Engineer: The target is an N-acetyltransferase from Actinomycetes: MKSDAKVTDAPGARRYEAHVEGRLAGFATYIRTPEMVAFLHTEVDPEFEGRGVGSSLARHALDEARERGQSVLAACPFIAGWIAHHPEYEDLEYRPRSAVSD

The starting antibody Fv is: VH: EVQLVQSGAEVKKPGESLKISCKGSGYTFFANTIGWVRQMPGKGLEWMGDIFLDESVTTYSEKFKVQVTISADKSISTAYLQWSSLKASDTAMYYCARVIYVSSSGGSQYLDYWGQGTLVTVSS VL: DIVMTQTPLSLSVTPGQPASISCRSSQSVVNILGNTLLHWYLQKPGQSPQLLIYKASNRASGVPDRFSGSGSGTDFTLKISRVEAEDVGVYYCSQGYQKPATFGQGTKVEIK

Structure prediction before any mutation:
Amino acid sequence: MKSDAKVTDAPGARRYEAHVEGRLAGFATYIRTPEMVAFLHTEVDPEFEGRGVGSSLARHALDEARERGQSVLAACPFIAGWIAHHPEYEDLEYRPRSAVSD
Amino acid sequence: EVQLVQSGAEVKKPGESLKISCKGSGYTFFANTIGWVRQMPGKGLEWMGDIFLDESVTTYSEKFKVQVTISADKSISTAYLQWSSLKASDTAMYYCARVIYVSSSGGSQYLDYWGQGTLVTVSS
Amino acid sequence: DIVMTQTPLSLSVTPGQPASISCRSSQSVVNILGNTLLHWYLQKPGQSPQLLIYKASNRASGVPDRFSGSGSGTDFTLKISRVEAEDVGVYYCSQGYQKPATFGQGTKVEIK
């Protein structure tokens, strides 16, 4: 299903916003540093549920993280689940240096 | 107020097809991922697969991927579990459950709300 | 697949007494960020399973504080400090670390 949502970054509110026909349909809040972005909470308005709004938020935000060279911490369940179903984005996930190195 | 409501019990013969449903409600801000779990009579629980409803993207347990089809109606929070040809060994209780993913590499999860179950009886 | 092994498989408890259920995974269920993807579910008689404990030690909403989970790596324990009549049912541990998610065999808890 192709989404009709338009996704933009709203840095003043520290969130990505999805608008459908000029109406705010959903958002994904974040904390951003030069090295990474952590997604904290995702909401989709019930009126727009099932229209791919959340997936448009995830795809756009992760594509931008890749363009910026940032890793991603998916602290919200929606984006974590989205990545679980889109393995081509797993390379972006934040890897703590000390947690995995031998 | 999250609810997962499953379709009613089914009595079938081997070789027949079947499609059962799971509809989510009371969940206003998140797209659902719905998992399916089988419980054979007197046995434990087996994860079968799940579907990410926002995009209808499925993942299957290897054991079940040729046995069933998981699908969804994209316009509503409804997932389906479907057999093209039932076997007597498919007799079981089938649950749907909402999948919550943990912040980590993909695939980390737990099941926070469960449907009431759909009993499927397949007898010759 | 990760094998989850529960002991005991059956437990008869006098009301008010403690109960303890062990769960062992065939490999670590701790992810790269340190989250322990070990969960406990309770299936009361005639009901669907319900989430009891997630991520080893976190109680699900509405779960009384007499339930506690502990453990790490591969060895986990669910404790009920004082068993009540409403606690009867089958307790399952489960790993959500890798697909397919897998469950222990279940521990049936009964009141004596």

Where does it sit?

Analyst: Mainly against the target helix carrying Phe78, Trp82 and His85, reaching Ser55 and the loop around Pro96. H: and L: mark the antibody's heavy and light chains, each numbered sequentially; unprefixed residues are the target's. All structures and outcomes here are predictions, with no measurements behind them.

Engineer: Quick check on H:p.Phe29Met + H:p.Ala31Tyr + H:p.Phe52His: gain, loss, or wash?

Analyst: A predicted loss, so the start remains the incumbent, our best so far. H:Phe29 lies against Glu43, H:Ala31 against Phe78, and H:Phe52 among Phe78, Trp82 and His85. Polar histidine may suit that aromatic cluster less, but the variant has no reliable pose.

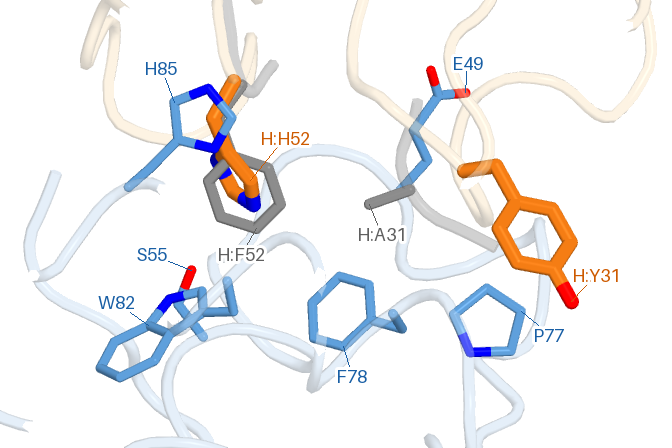
H:p.Phe52His and H:p.Ala31Tyr near Phe78, Trp82 and His85, with old side chains gray, new ones orange and target residues blue. The close-ups each come from a single predicted structure, whose polar contacts are dashed; the text goes by what most predictions agree on, which may be fewer bonds.

Engineer: Would you expect H:p.Phe29Lys + H:p.Tyr101Ala + H:p.Ser104Met to destabilise the complex?

Analyst: Yes, severely, in the prediction. H:Tyr101 covers Ala80, Gly81, Ala84 and His85, whereas H:Ser104 only grazes the target. Alanine probably leaves that helix face bare, though the new geometry is uncertain.

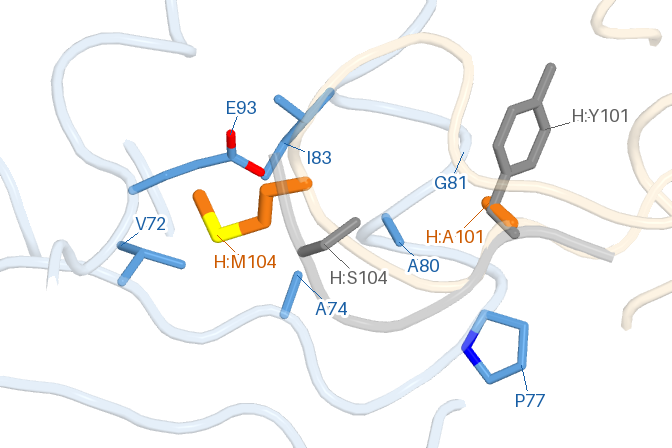
H:p.Ser104Met and H:p.Tyr101Ala overlaid on the earlier pose, near Ala74, Ala80 and Gly81.

Engineer: I only have budget for improvements. Does H:p.Phe29Ser + H:p.Phe30Ile + L:p.Ile32Phe qualify?

Analyst: It doesn't; predicted binding is about flat, and the incumbent stays. H:Ser29 trades Glu43 packing for a hydrogen bond to Val44's backbone, H:Ile30 reaches Thr42, Val44 and Phe78, and L:Phe32 shifts from Arg95 to Pro96. New contacts need not mean improvement.

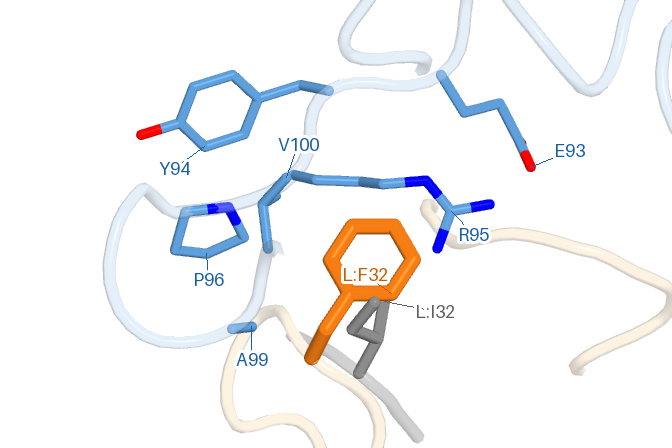
L:p.Ile32Phe beside Arg95 and Pro96.

Engineer: How does H:p.Thr28Ser + H:p.Ala31Lys + H:p.Thr59Asp affect the favourability of binding?

Analyst: It goes up in the model, making this the incumbent. H:Ser28 exchanges Pro46 packing for a hydrogen bond to Glu49. H:Lys31 keeps the Phe78 contact and is long enough to bond to Thr42's backbone. H:Asp59, like the threonine, only brushes His85. The new bonds may help, but this step isolates neither.

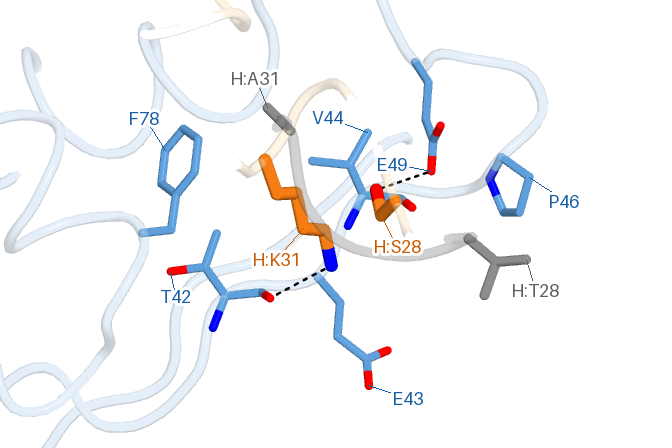
H:p.Ala31Lys and H:p.Thr28Ser with Thr42, Pro46, Glu49 and Phe78.

Engineer: Characterise the effect of H:p.Phe30Ala + H:p.Thr33Val + L:p.Ile32Thr.

Analyst: Favourable: predicted binding improves, and all three carry forward. H:Ala30 largely gives up the ring's packing on Glu49 and Gly50, while framework H:Lys74 gains a bond to Gly50's backbone, perhaps through local resettling. H:Val33 still skims His85, L:Thr32 still meets Arg95, and H:Ser104 loses its packing.

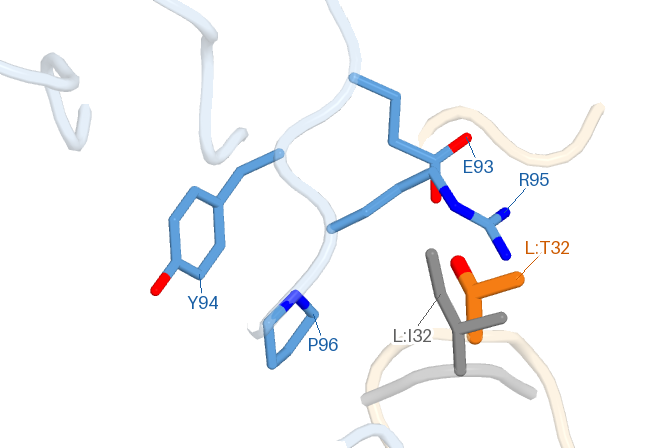
L:p.Ile32Thr beside Tyr94, Arg95 and Pro96.

Engineer: H:p.Glu55Tyr + H:p.Asp59Ser + L:p.Thr32Ser: gain, loss, or wash?

Analyst: A large predicted loss, without a dependable pose. H:Glu55 hydrogen-bonds to Trp82 and His86, which bulky, neutral tyrosine may be unable to reproduce. The other mutations alter a glancing helix contact and the Arg95 packing, and could contribute.

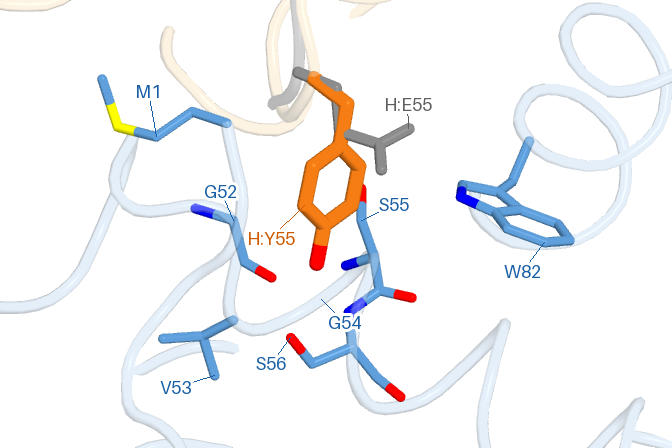
H:p.Glu55Tyr overlaid on the earlier pose, near Ser55 and Trp82.

Engineer: Would H:p.Phe29Ser + L:p.Thr32Leu + L:p.Leu33Phe destabilise the complex?

Analyst: Yes, it is predicted to be far less stable. L:Leu32 leaves Arg95 for Ala99, L:Phe33 adds Pro96, and position H:29 stays disengaged. Elsewhere, the H:Asp54 contact with Phe78 and the H:Lys74 bond disappear, so the bulkier light-chain pair may shift the Fv.

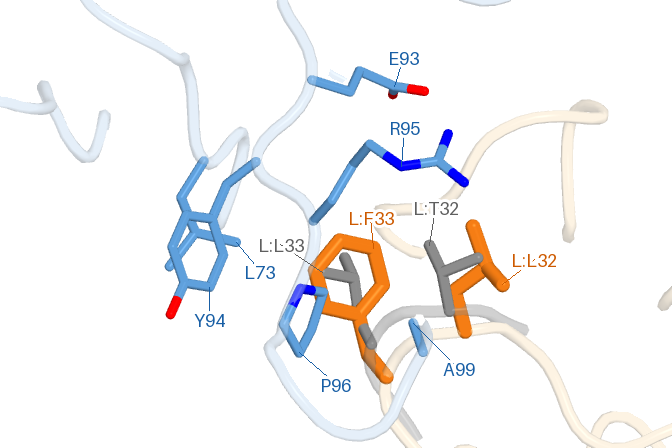
L:p.Leu33Phe and L:p.Thr32Leu with Leu73, Pro96 and Ala99.

Engineer: Does H:p.Ile51Gln + L:p.Leu33His earn a place in my budget?

Analyst: No; modelled binding is roughly level. L:His33 keeps leucine's Leu73 contact and hydrogen-bonds to Glu93 and Tyr94's backbone, while position H:51 remains marginal. The cost of stripping water from polar groups may cancel the new bonds.

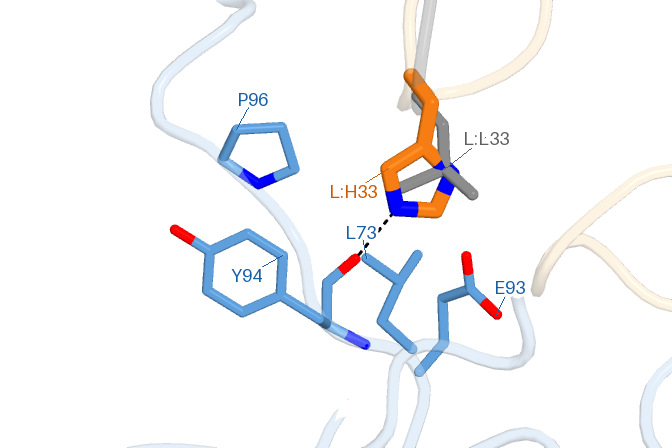
L:p.Leu33His with Leu73, Glu93 and Tyr94.

Engineer: What happens to binding favourability with H:p.Glu55Asp + L:p.Val29Leu?

Analyst: It is predicted to rise, giving a new incumbent. H:Asp55 keeps the Trp82 and His86 bonds and adds one to Ser55. H:Asp54 now meets Gly54 and H:Val57 meets His86, suggesting the shorter acid draws the loop closer. Position L:29 makes no lasting contact either way, though it could act indirectly.

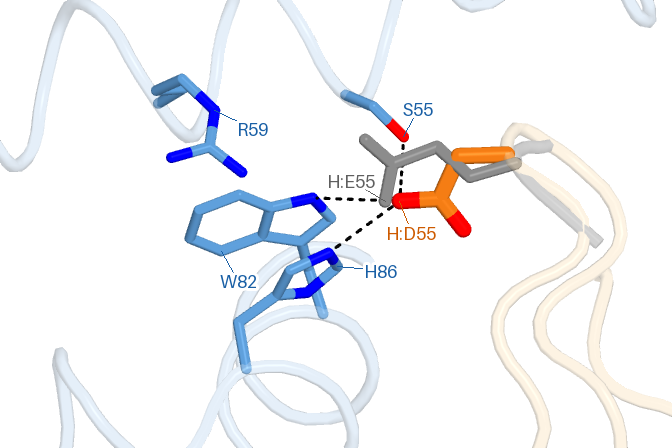
H:p.Glu55Asp with Ser55, Arg59, Trp82 and His86.

Engineer: Characterise H:p.Ala30Tyr + H:p.Phe52Ile + H:p.Tyr101Leu.

Analyst: Very unfavourable: predicted binding suffers badly, and no clear pose emerges. H:Ala30 has no steady contact to lose, but H:Phe52 and H:Tyr101 both lie on Gly81 and His85. Branched side chains probably cover the flat surface at glycine less well than rings.

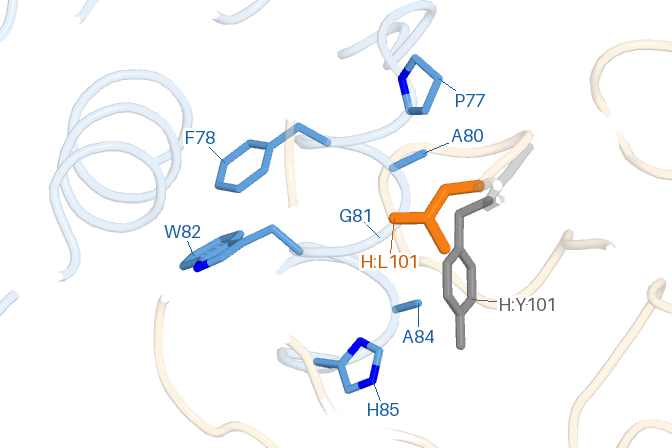
H:p.Tyr101Leu overlaid on the earlier pose, near Gly81, Ala84 and His85.

Engineer: Gain, loss, or wash for H:p.Phe52Ile + H:p.Val57Asn + H:p.Tyr101Phe?

Analyst: A large computed loss. H:Ile52 loses Phe78 and Gly81, and H:Phe101 loses His85. H:Asn57 adds hydrogen bonding to His85, apparently too little to offset the thinner packing.

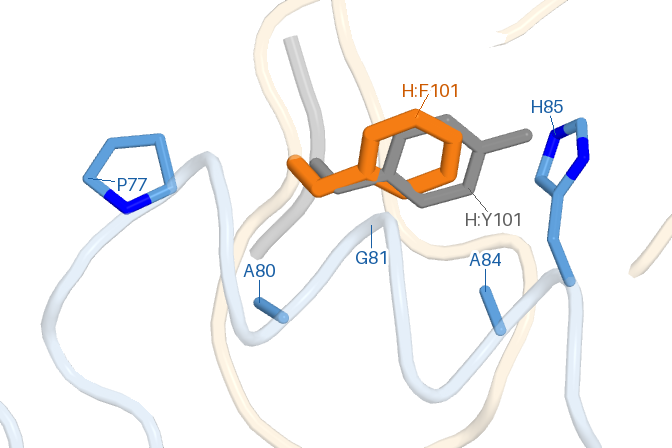
H:p.Tyr101Phe with Ala80, Gly81 and His85.

Engineer: Should I expect H:p.Phe29Ser + H:p.Ala30Phe + H:p.Val57Arg to destabilise the complex?

Analyst: Yes, strong destabilisation is predicted. Of the original residues, only H:Val57 steadily engages the target, at His85 and His86. Long, charged arginine may crowd them, but the variant cannot be placed with confidence.

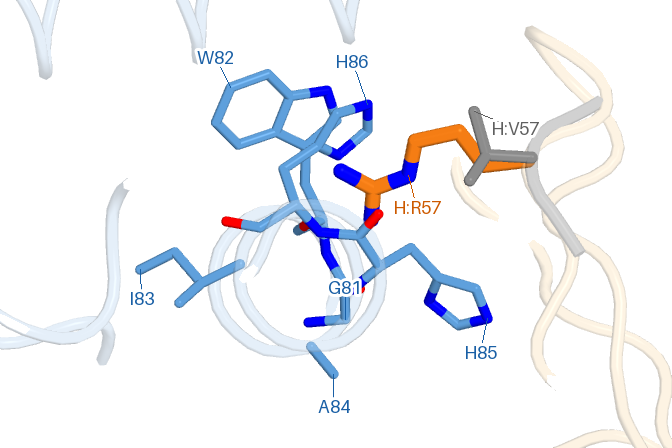
H:p.Val57Arg overlaid on the earlier pose, near His85 and His86.

Engineer: Does H:p.Phe29Ser + H:p.Ala30Phe + H:p.Tyr101Phe qualify as an improvement?

Analyst: It doesn't; predicted binding falls sharply. H:Ser29 gains bonds to Glu49, H:Phe30 gains packing around Val44 and Phe78, and H:Phe101 keeps tyrosine's partners. H:Asp54 loses Gly54, but the contacts hardly explain such a drop.

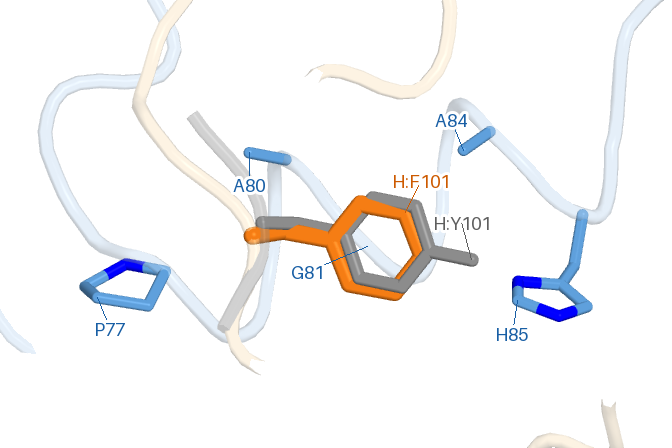
H:p.Tyr101Phe beside Gly81, Ala84 and His85.

Engineer: How does favourability respond to H:p.Ser28Thr + H:p.Asp55Glu + H:p.Tyr101Phe?

Analyst: It goes down in the model. H:Thr28 reaches Glu49, and H:Glu55 gains a salt bridge to Arg59 but drops the Ser55 bond. Packing on Gly50, Gly54 and His86 also goes, consistent with aspartate seating the loop better. H:Phe101 retains its contacts, though the missing hydroxyl may matter.

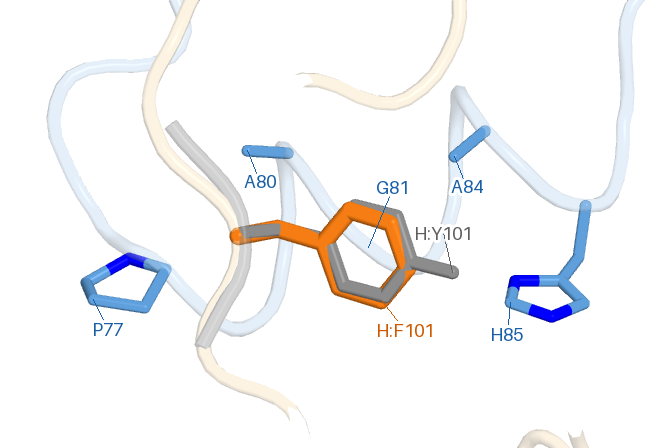
H:p.Tyr101Phe near Pro77, Ala80 and His85.

Engineer: Characterise H:p.Asp55Asn + L:p.Thr32Trp.

Analyst: Strongly unfavourable for predicted binding, with no trustworthy pose. Asparagine keeps aspartate's size but removes the charge facing Ser55, Trp82 and His86. Tryptophan adds bulk where threonine only grazes Tyr94 and Pro96. Either could be responsible.

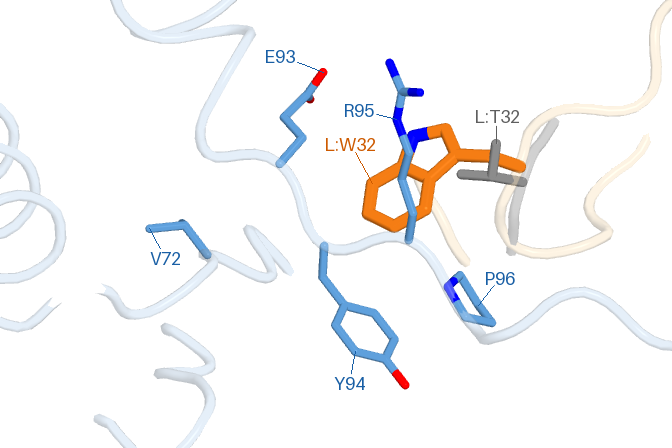
L:p.Thr32Trp overlaid on the earlier pose, near Tyr94 and Pro96.

Engineer: Quick check on H:p.Asp55Tyr + L:p.Leu33Arg: gain, loss, or wash?

Analyst: A large predicted loss. The hydrogen-bonding acid again becomes tyrosine, and a charge replaces leucine against nonpolar Leu73 and Pro96. Both are plausible mismatches, although the pose is unresolved.

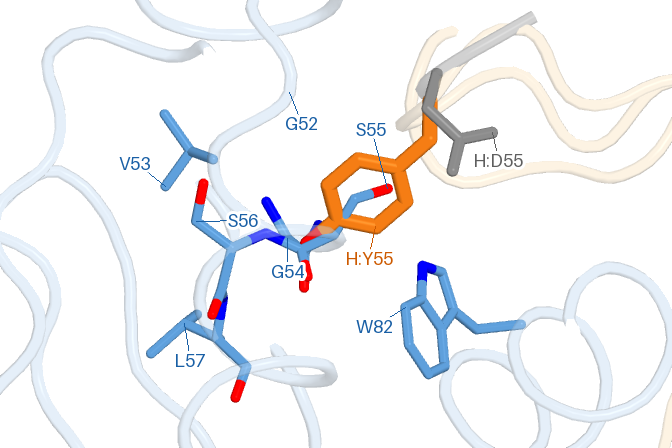
H:p.Asp55Tyr overlaid on the earlier pose, near Gly54, Ser55 and Trp82.

Engineer: Would H:p.Phe52Tyr + H:p.Asp54Gln + H:p.Val57Leu destabilise the complex?

Analyst: Yes, greatly, by prediction. H:Asp54 nestles against Gly52, Gly54 and Phe78 while bonding to Ser55, and H:Phe52 and H:Val57 both press on His85. Enlarging all three may overfill a close fit, but there is no firm pose to confirm it.

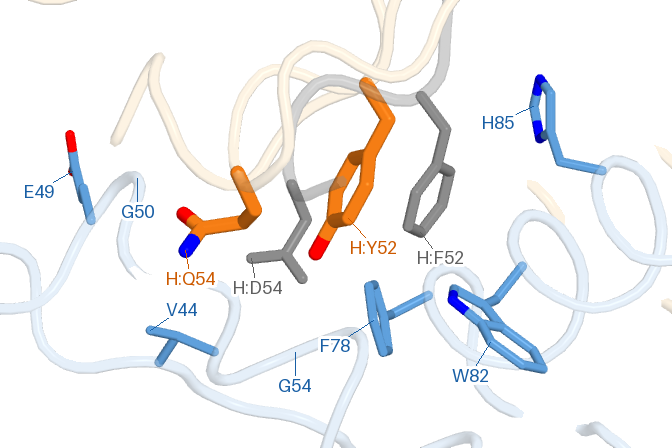
H:p.Asp54Gln and H:p.Phe52Tyr with Gly54, Phe78 and Trp82.

Engineer: Which design comes out best?

Analyst: The incumbent from step nine, predicted to bind far better than the start, with a confidently modelled interface. It carries H:p.Thr28Ser + H:p.Phe30Ala + H:p.Ala31Lys + H:p.Thr33Val + H:p.Glu55Asp + H:p.Thr59Asp + L:p.Val29Leu + L:p.Ile32Thr.

Its sequence is: VH: EVQLVQSGAEVKKPGESLKISCKGSGYSFAKNVIGWVRQMPGKGLEWMGDIFLDDSVTDYSEKFKVQVTISADKSISTAYLQWSSLKASDTAMYYCARVIYVSSSGGSQYLDYWGQGTLVTVSS VL: DIVMTQTPLSLSVTPGQPASISCRSSQSLVNTLGNTLLHWYLQKPGQSPQLLIYKASNRASGVPDRFSGSGSGTDFTLKISRVEAEDVGVYYCSQGYQKPATFGQGTKVEIK

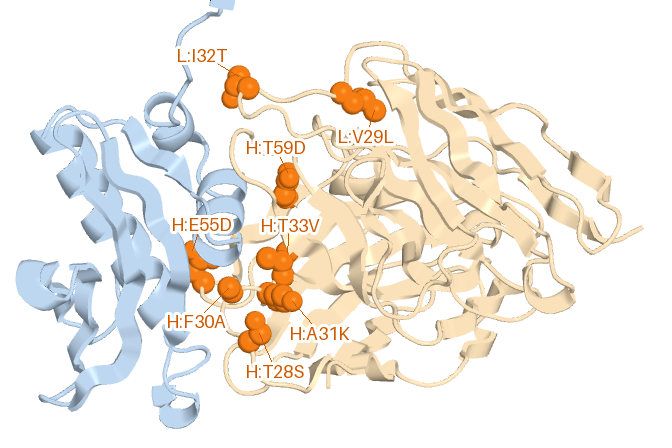
The final complex, target pale blue and binder pale orange, with side chains that differ from the start as orange spheres.

Engineer: What does this target want from a binder?

Analyst: The predictions favour aromatic rings on the helix around Gly81 and His85, specifically H:Phe52 and H:Tyr101, with compact H:Val57 alongside. They also favour short acids: H:Asp54 at Ser55, and H:Asp55 linking Ser55, Trp82 and His86. H:Asp50 and L:Lys99 bond to His85 and Ala84's backbone respectively, but are never varied.

At the edge, L:Leu33 covers Leu73 and Pro96, with histidine tolerated. Small residues at H:30 and L:32 accompany a gain, while the bonds from H:Ser28 and H:Lys31 do not persist in the final interface.

The predictions argue against removing either central ring, dropping the H:Tyr101 hydroxyl, neutralising H:Asp55 or enlarging its neighbours. Every step combines mutations, so each single-position preference remains an inference.